Side-chain preferences of an antibody Fv against a peptidyl-prolyl cis-trans isomerase

The surface of the peptidyl-prolyl cis-trans isomerase covered by the Fv consisted mainly of strands and loops, with aromatic and aliphatic side chains lying among charged ones. All structures and binding effects described here were computed rather than measured.

Target sequence: MTAQNGSTVKVHYTGTLKEDGSQFDSSEGREPLEFKLGEGMVIAGFEKAVIGKSAGDTVTVEIPPEEGYGSPSEELVFQVRREQLPPTVELEEGIMLEIRTEDGQPAYVRVTEFDEELVTLDGNHPLSGQTLVFDIEIVEVA

Starting Fv: VH: QVQLQESGPGLVKPSQTLSLTCSFSGFSSSNSLPAIGWIRQPSGKGLEWLAHIYSYPARNYNPSLKSRLTISKDTSKNQVSLKITSVTAADTAVYFCAHLEDLVQVFDYWGQGTLVTVSS VL: DIQMTQSTSSLSASVGDRVTITCRASQSISKYLNWYQQKPGKAVKLLIWYASILQSGVPSRFSGSGSGTDYTLTISSLQQEDFATYFCQQNYSYPFTFGQGTKLEIK

This is the structural model for those sequences.
């Protein structure tokens, strides 16, 4: 049985960053991840690598940013004045903030830099711009 | 085998800082820690997500606790810590750490929890 | 924040019964809905994620369904070990939020 959109698959995987080889996720030591293909449950490059595979197959895939977490966009990086944030917020690099767009919709941004006057906010995914390397073992296709 | 265990003070006085530590084993990572989150449960109540930290330098906090939370990791000790400042009786709860499956953003393995009581 | 509501806080049933537990989100969460099982003194266990995907190692008598705002967990034939508290949780948007739980008790 070959995996296709609509298939339920069980996989073991290990994800590393191509840049420095650091591991950011692995199913080793845990039950295989079970998910359904074609519903966007995982990043696109991961789904593409599993389609067409059968139980017992292994694959190593390099996932470029456009099939992973996207390329970083300068439009999602911006500065605000410290006084525009609630005074009760203790700022720290990497902290997530909820802000409101002009439409009143929530948006989530991460603090990347700040000083007494300015705060730099980043709406990009932390792994945006990274090429990911996944080693995937297909355990089951149903 | 993946295992997670919480460690905490048991009793904390109001206005102090609560410090919690998650120790874990069975993950294959060599030079970075797995993604770990913290969830709490006040007695007889539901679960509340507090924060999580990724294997890379990123973290998310529940905005309802705003600046009171700090999550950090210590690679040399294979631990993730959570601090909650200015505690009140409302912070009395069982505190769980859990592994965050980063690919799908799901808490798949949890510790057994540690009770923290905030009392004079 | 997305409110998760489990309308039933406690449910009584017998071994062998078919049981359904419901969960409603205050807005559409596009199937980003997980189910957890909690027993006293034990680690919380993930049962179902993405509304219907059974976690590996979880018995096939558990199933999940739903879309939009309305979701259900079904246990097709209750076993003695299934008496526990069940929580739904959304991971559609921050903050991640849980229902208040449904305690499944022996009748």
């Amino acid at each position: 049985m070959t995996a296709q959109n609509g298939s339920t698959v069980k996989v073991h995987y290990t994800g590393t960053l191509k840049e420095d080889g650091s591991q950011f996720d692995s199913s080793e030591g845990r039950e295989p991840l079970e998910f359904k293909l074609g519903e966007g449950m995982v990043i696109a490059g991961f789904e593409k690598a599993v389609i067409g595979k059968s139980a017992g197959d292994t694959v190593t895939v390099e996932i470029p940013p456009e099939e992973g977490y996207g390329s970083p966009s300068e439009e999602l990086v911006f500065q605000v004045r410290r006084e525009q944030l609630p005074p009760t917020v203790e700022l720290e690099e990497g902290i997530m903030l909820e802000i409101r767009t002009e439409d009143g919709q929530p948006a989530y941004v991460r603090v990347t830099e700040f000083d007494e006057e300015l705060v730099t906010l980043d709406g990009n995914h932390p792994l945006s711009g990274q090429t990911l390397v996944f080693d995937i073992e297909i355990v089951e296709v149903a | 085998q993946v295992q997670l265990q919480e460690s905490g003070p048991g009793l904390v006085k109001p206005s102090q800082t609560l410090s919690l530590t998650c120790s874990f084993s069975g993950f294959s990572s060599s030079n970075s820690l797995p993604a770990i989150g913290w969830i709490r449960q006040p007695s007889g109540k539901g679960l509340e997500w507090l924060a999580h930290i990724y294997s890379y330098p990123a973290r998310n906090y529940n905005p309802s606790l705003k600046s009171r939370l700090t999550i950090s990791k210590d690679t040399s000790k294979n631990q993730v810590s959570l601090k909650i400042t200015s505690v009140t009786a409302a912070d009395t709860a069982v505190y769980f750490c859990a592994h965050l499956e980063d690919l799908v953003q799901v808490f798949d393995y949890w510790g057994q929890g540690t009770l923290v009581t905030v009392s004079s | 924040d997305i409110q998760m509501t489990q309308s039933t806080s406690s449910l009584s049933a017998s071994v062998g019964d078919r049981v359904t537990i419901t969960c409603r989100a205050s807005q559409s969460i596009s199937k980003y809905l997980n189910w957890y099982q909690q027993k006293p003194g034990k680690a919380v266990k993930l049962l179902i994620w993405y509304a219907s995907i059974l976690q590996s190692g979880v018995p096939s008598r558990f199933s999940g369904s739903g879309s939009g705002t309305d979701y259900t967990l079904t246990i097709s034939s209750l076993q003695q070990e299934d008496f526990a508290t069940y929580f739904c949780q959304q991971n559609y948007s921050y903050p991640f939020t849980f229902g208040q739980g449904t305690k499944l008790e022996i009748k």

Residues are numbered sequentially along each chain, not by an antibody scheme. Binder residues carry the prefix VH or VL, and those without it belong to the target. Each candidate was compared with the parent sequence, the best design up to that point.

For VH D102V, the predicted outcome was a loss of affinity. The CDR-H3 aspartate had rested against target D25 and hydrogen-bonded to it through its own backbone, whereas the valine variant could not be placed reliably. A β-branched side chain may have disturbed the loop shape that presented this bond.

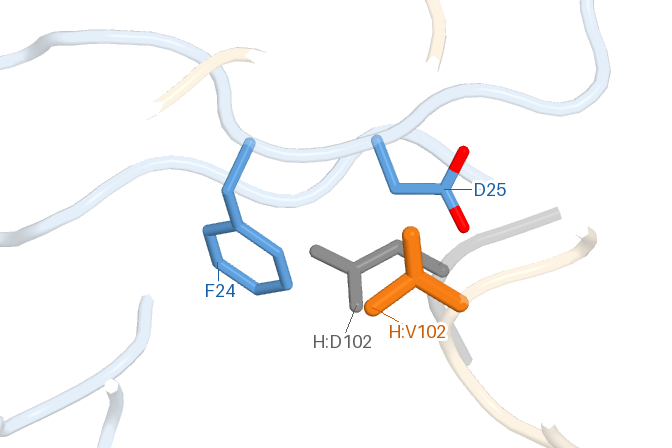
VH D102V is shown near target F24 and D25, with the old side chain in gray, the new one in orange and target residues in blue. Here and below, any dashes link polar atoms that lie close in one sampled model; some don't hold up in repeat predictions, and the text doesn't count them.

Together, VH N31S and VH P34S seemed to diminish predicted affinity. In CDR-H1, the asparagine had only grazed target S22 and Q23, and the proline had made no lasting contact. With no dependable model of the variant, these contacts neither explained the loss nor assigned it to either mutation.

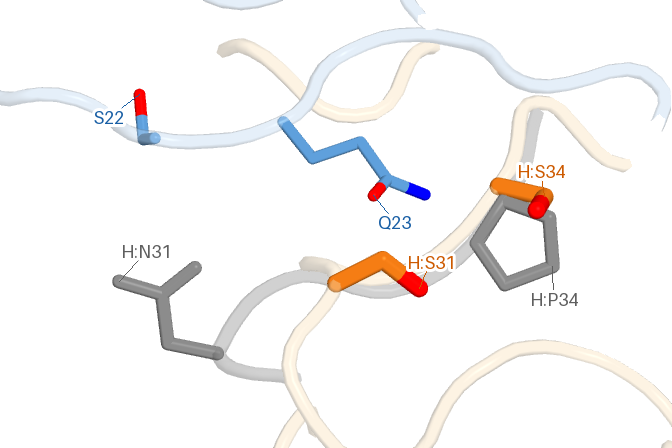
VH N31S and VH P34S are laid onto the parent's pose beside target S22 and Q23.

The effect of VH Y56R was to reduce predicted binding. The CDR-H2 tyrosine had lain against target F24, P126 and L127, and the arginine variant had no well-defined binding mode. This nonpolar patch probably suited an aromatic ring better than a flexible, charged chain.

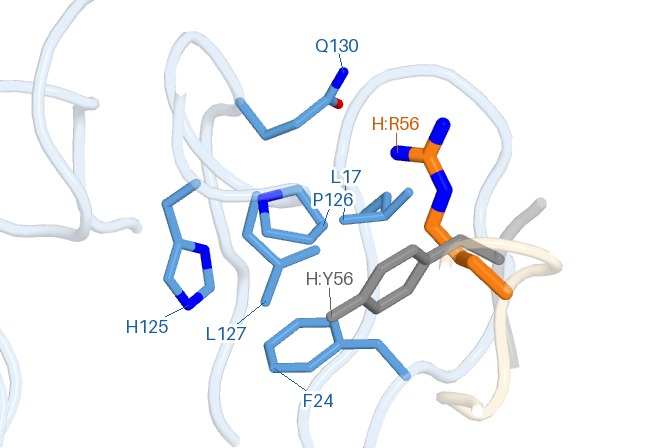
VH Y56R is shown with target F24, H125, P126 and L127.

The candidate bearing VL I53T was predicted to engage the target more tightly than the parent sequence. The CDR-L2 isoleucine had touched target E34 and M41, while threonine kept only M41. Elsewhere, VL K31 gained a salt bridge to E39, and VH E101 settled against R30 and lost its close approach to the like-charged D25. A more polar residue may have suited this partly acidic edge, although the benefit could have been indirect. The mutation was carried forward.

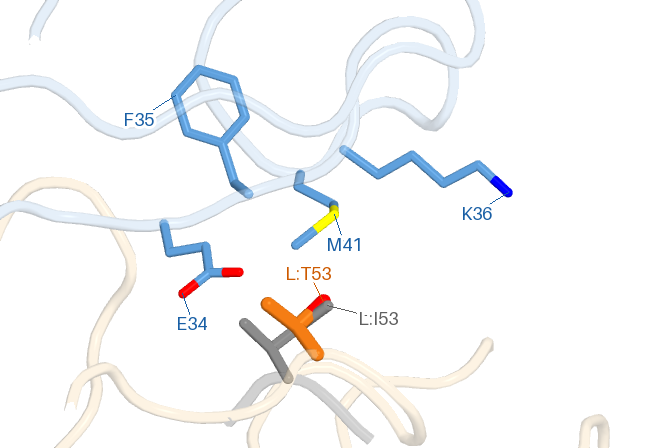
VL I53T is shown with target E34, F35, K36 and M41.

For VH A58Y with VH N60R, the predicted outcome was a large loss of affinity. In the parent's CDR-H2, the alanine sat against target R110 and P126, while the asparagine touched M96 and hydrogen-bonded to R110. The variant gave no trustworthy structure. Crowding by tyrosine and repulsion between the new arginine and R110 were both plausible, but could not be separated.

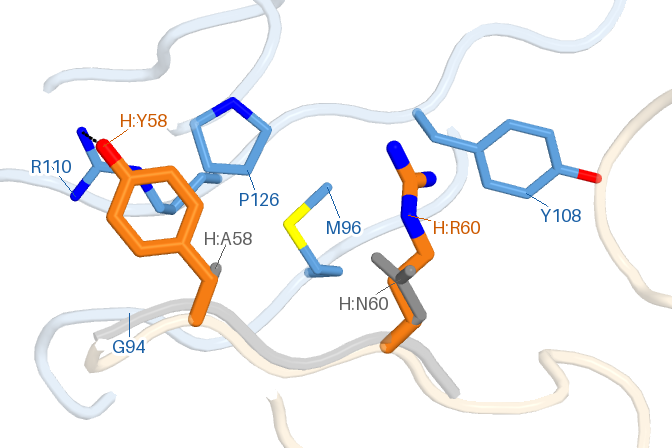
VH A58Y and VH N60R are shown with target M96, Y108, R110 and P126.

VH A58E seemed to diminish predicted affinity sharply. Glutamate might have paired with target R110, yet the alanine's fit against R110 and P126 gave way to an uncertain binding mode. Both replacements at this position were larger than alanine, which suggested that space there was limited.

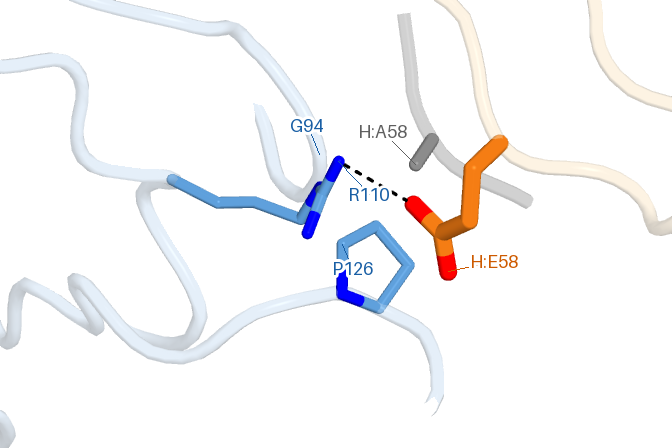
VH A58E is shown with target G94, R110 and P126.

Relative to the parent sequence, VH E101L greatly improved predicted binding. The CDR-H3 glutamate had formed a hydrogen bond with target Y13 and a salt bridge with R30, whereas leucine only brushed Y13, D25, S26, R30 and L33. VL S56 gained contact with P32, but VH S55 and VH Y109 lost hydrogen bonds to the target backbone. The contacts alone therefore did not explain the gain. Possibly, burying a carboxylate near D25 and L33 had cost more than its polar bonds repaid. The leucine was retained.

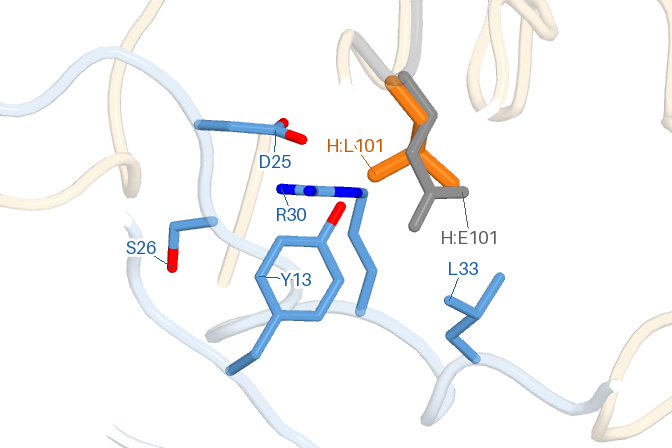
VH E101L is shown with target Y13, D25, S26, R30 and L33.

The candidate bearing VL Y50A and VL Y94K was predicted to bind far less tightly than the parent sequence. In CDR-L2, alanine still touched target M41, as the tyrosine had. In CDR-L3, lysine gave up the tyrosine's contact with M96 and scarcely reached Y108. VH A58, VH R59 and VH N60 also lost their contacts with R110. Reduced cover over M41 or a positive charge near R110 may have been responsible, but neither mutation was tested alone.

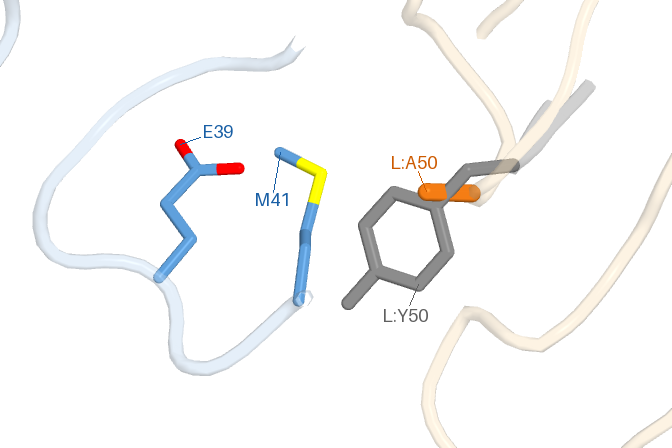
VL Y50A is shown with target E39 and M41.

For VH R59K with VH H99Y, the predicted outcome was a gain of affinity. In CDR-H2, lysine kept the arginine's salt bridge to target E92 and its main-chain bonds to G94 and R110. It lost a hydrogen bond to the E93 backbone, but added contact with I95 and a backbone pairing with M96. In CDR-H3, tyrosine lay against R30, where histidine had only skimmed S26 and R30. VH Y61 also gained a hydrogen bond to E92. Either the added backbone pairing or a larger ring beside the target arginine could have helped, and both mutations were carried forward.

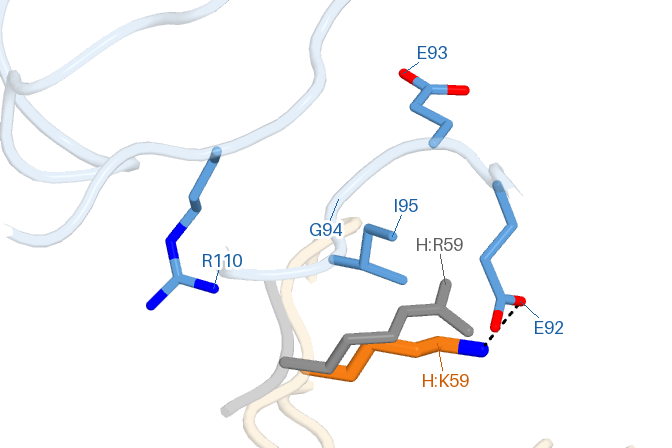
VH R59K is shown with target E92, E93, G94, I95 and R110.

VL T53Y seemed to leave predicted affinity intact. Tyrosine kept the threonine's contact with target M41, reached F35 and K36, and hydrogen-bonded to E39, all without net benefit. Since it matched threonine, which had surpassed isoleucine, a hydroxyl group may have mattered more here than size. Threonine remained in the parent sequence.

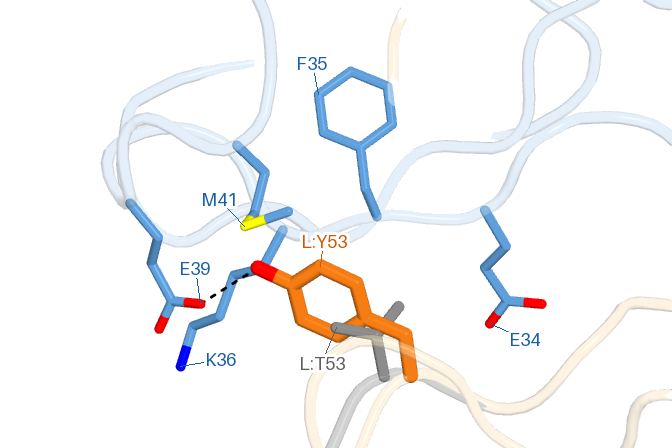
VL T53Y is shown with target F35, K36, E39 and M41.

VL Y94V did essentially nothing to predicted binding. The tyrosine had contacted target M96 and Y108, with a main-chain hydrogen bond to the latter, while valine made only glancing contact with M96. The ring thus appeared dispensable, hinting that the earlier paired loss arose from the lysine, from VL Y50A or from both. Valine was not adopted.

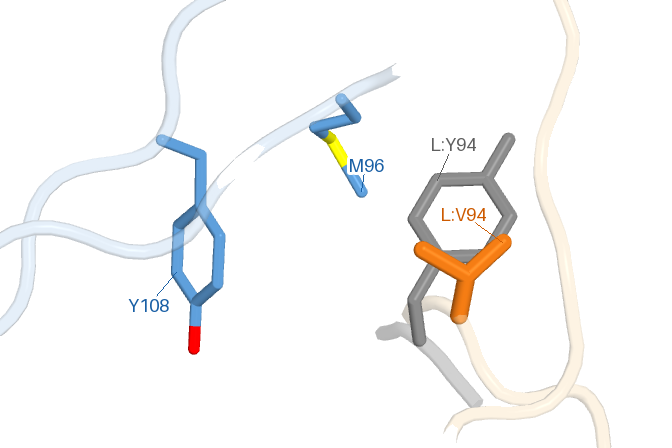
VL Y94V is shown with target M96 and Y108.

The candidate bearing VH K59L was predicted to bind about as tightly as the parent sequence. Leucine gave up the salt bridge to target E92 but lay against E92, G94 and I95, and preserved the main-chain bonds to G94, M96 and R110. This position apparently relied more on its backbone than on its charge. Lysine stayed.

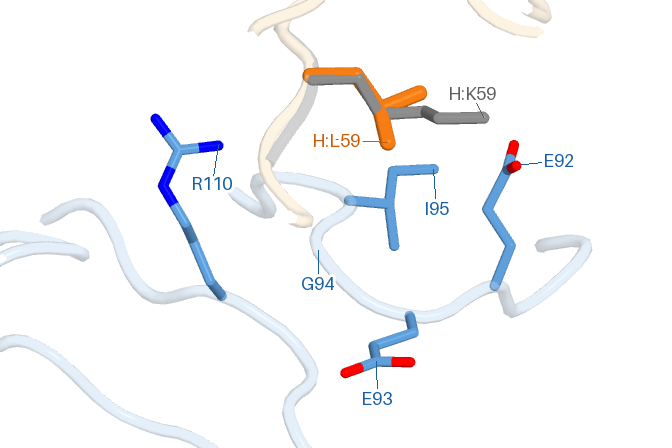
VH K59L is shown with target E92, G94, I95 and R110.

For VH L101M, the predicted outcome was no appreciable change in affinity. Leucine rested on target Y13 in the parent, whereas methionine leaned on L33, and VH Y99 gained hydrogen bonds to R30 and the S26 backbone. The parity of these nonpolar residues supported the idea that removing the glutamate's charge had been the useful change. Leucine was kept.

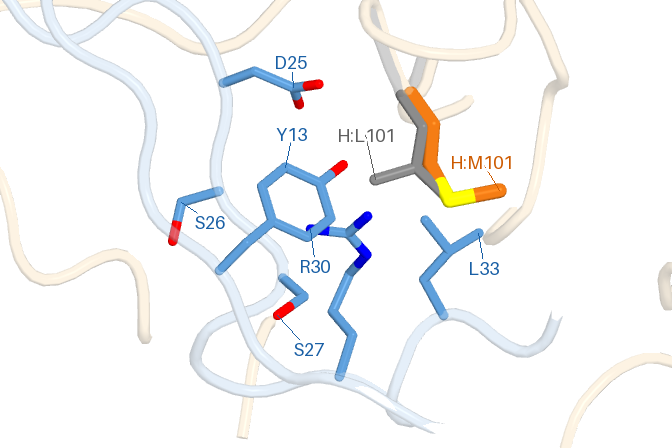
VH L101M is shown with target Y13, S26, R30 and L33.

VH S32Y appeared to leave predicted affinity unchanged. The CDR-H1 serine had hydrogen-bonded to the backbone of target Q23, while tyrosine spread across Q23, F24, D25 and S26 and bonded to the S26 backbone instead. The broader contact brought no evident advantage, and serine remained.

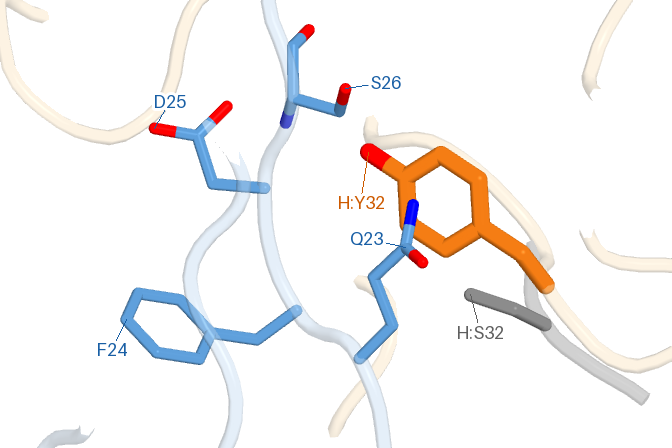
VH S32Y is shown with target Q23, F24, D25 and S26.

The best design overall combined VH R59K, VH H99Y, VH E101L and VL I53T. It was predicted to bind far better than the starting Fv, and its interface was modelled with confidence.

Final Fv: VH: QVQLQESGPGLVKPSQTLSLTCSFSGFSSSNSLPAIGWIRQPSGKGLEWLAHIYSYPAKNYNPSLKSRLTISKDTSKNQVSLKITSVTAADTAVYFCAYLLDLVQVFDYWGQGTLVTVSS VL: DIQMTQSTSSLSASVGDRVTITCRASQSISKYLNWYQQKPGKAVKLLIWYASTLQSGVPSRFSGSGSGTDYTLTISSLQQEDFATYFCQQNYSYPFTFGQGTKLEIK

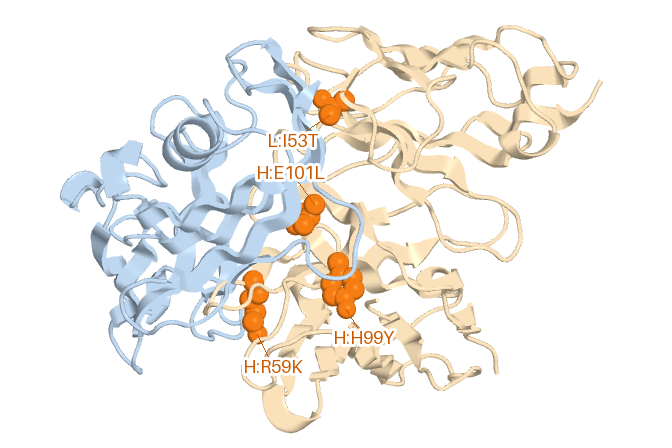
The whole final complex is shown with the target in pale blue, the binder in pale orange and the side chains that differ from the start as orange spheres.

Taken together, the predictions favored a CDR-H3 that presented nonpolar side chains to the surface around target Y13 and L33, with leucine or methionine at VH 101 and with VH L103 reaching V42, I43 and F46. They also favored retaining VH D102 beside D25, an aromatic VH Y56 against F24, P126 and L127, and a small residue at VH 58. Tyrosine at VH 99, facing R30, and lysine at VH 59 were favored as a pair, although leucine served equally at VH 59 with its backbone bonds intact. Near M41, VL 53 did best with threonine or tyrosine, while VL 94 tolerated valine and VH 32 tolerated tyrosine. The predictions argued against glutamate at VH 101 or VH 58, arginine at VH 56 and valine at VH 102, as well as the pairs VH N31S/P34S, VH A58Y/N60R and VL Y50A/Y94K.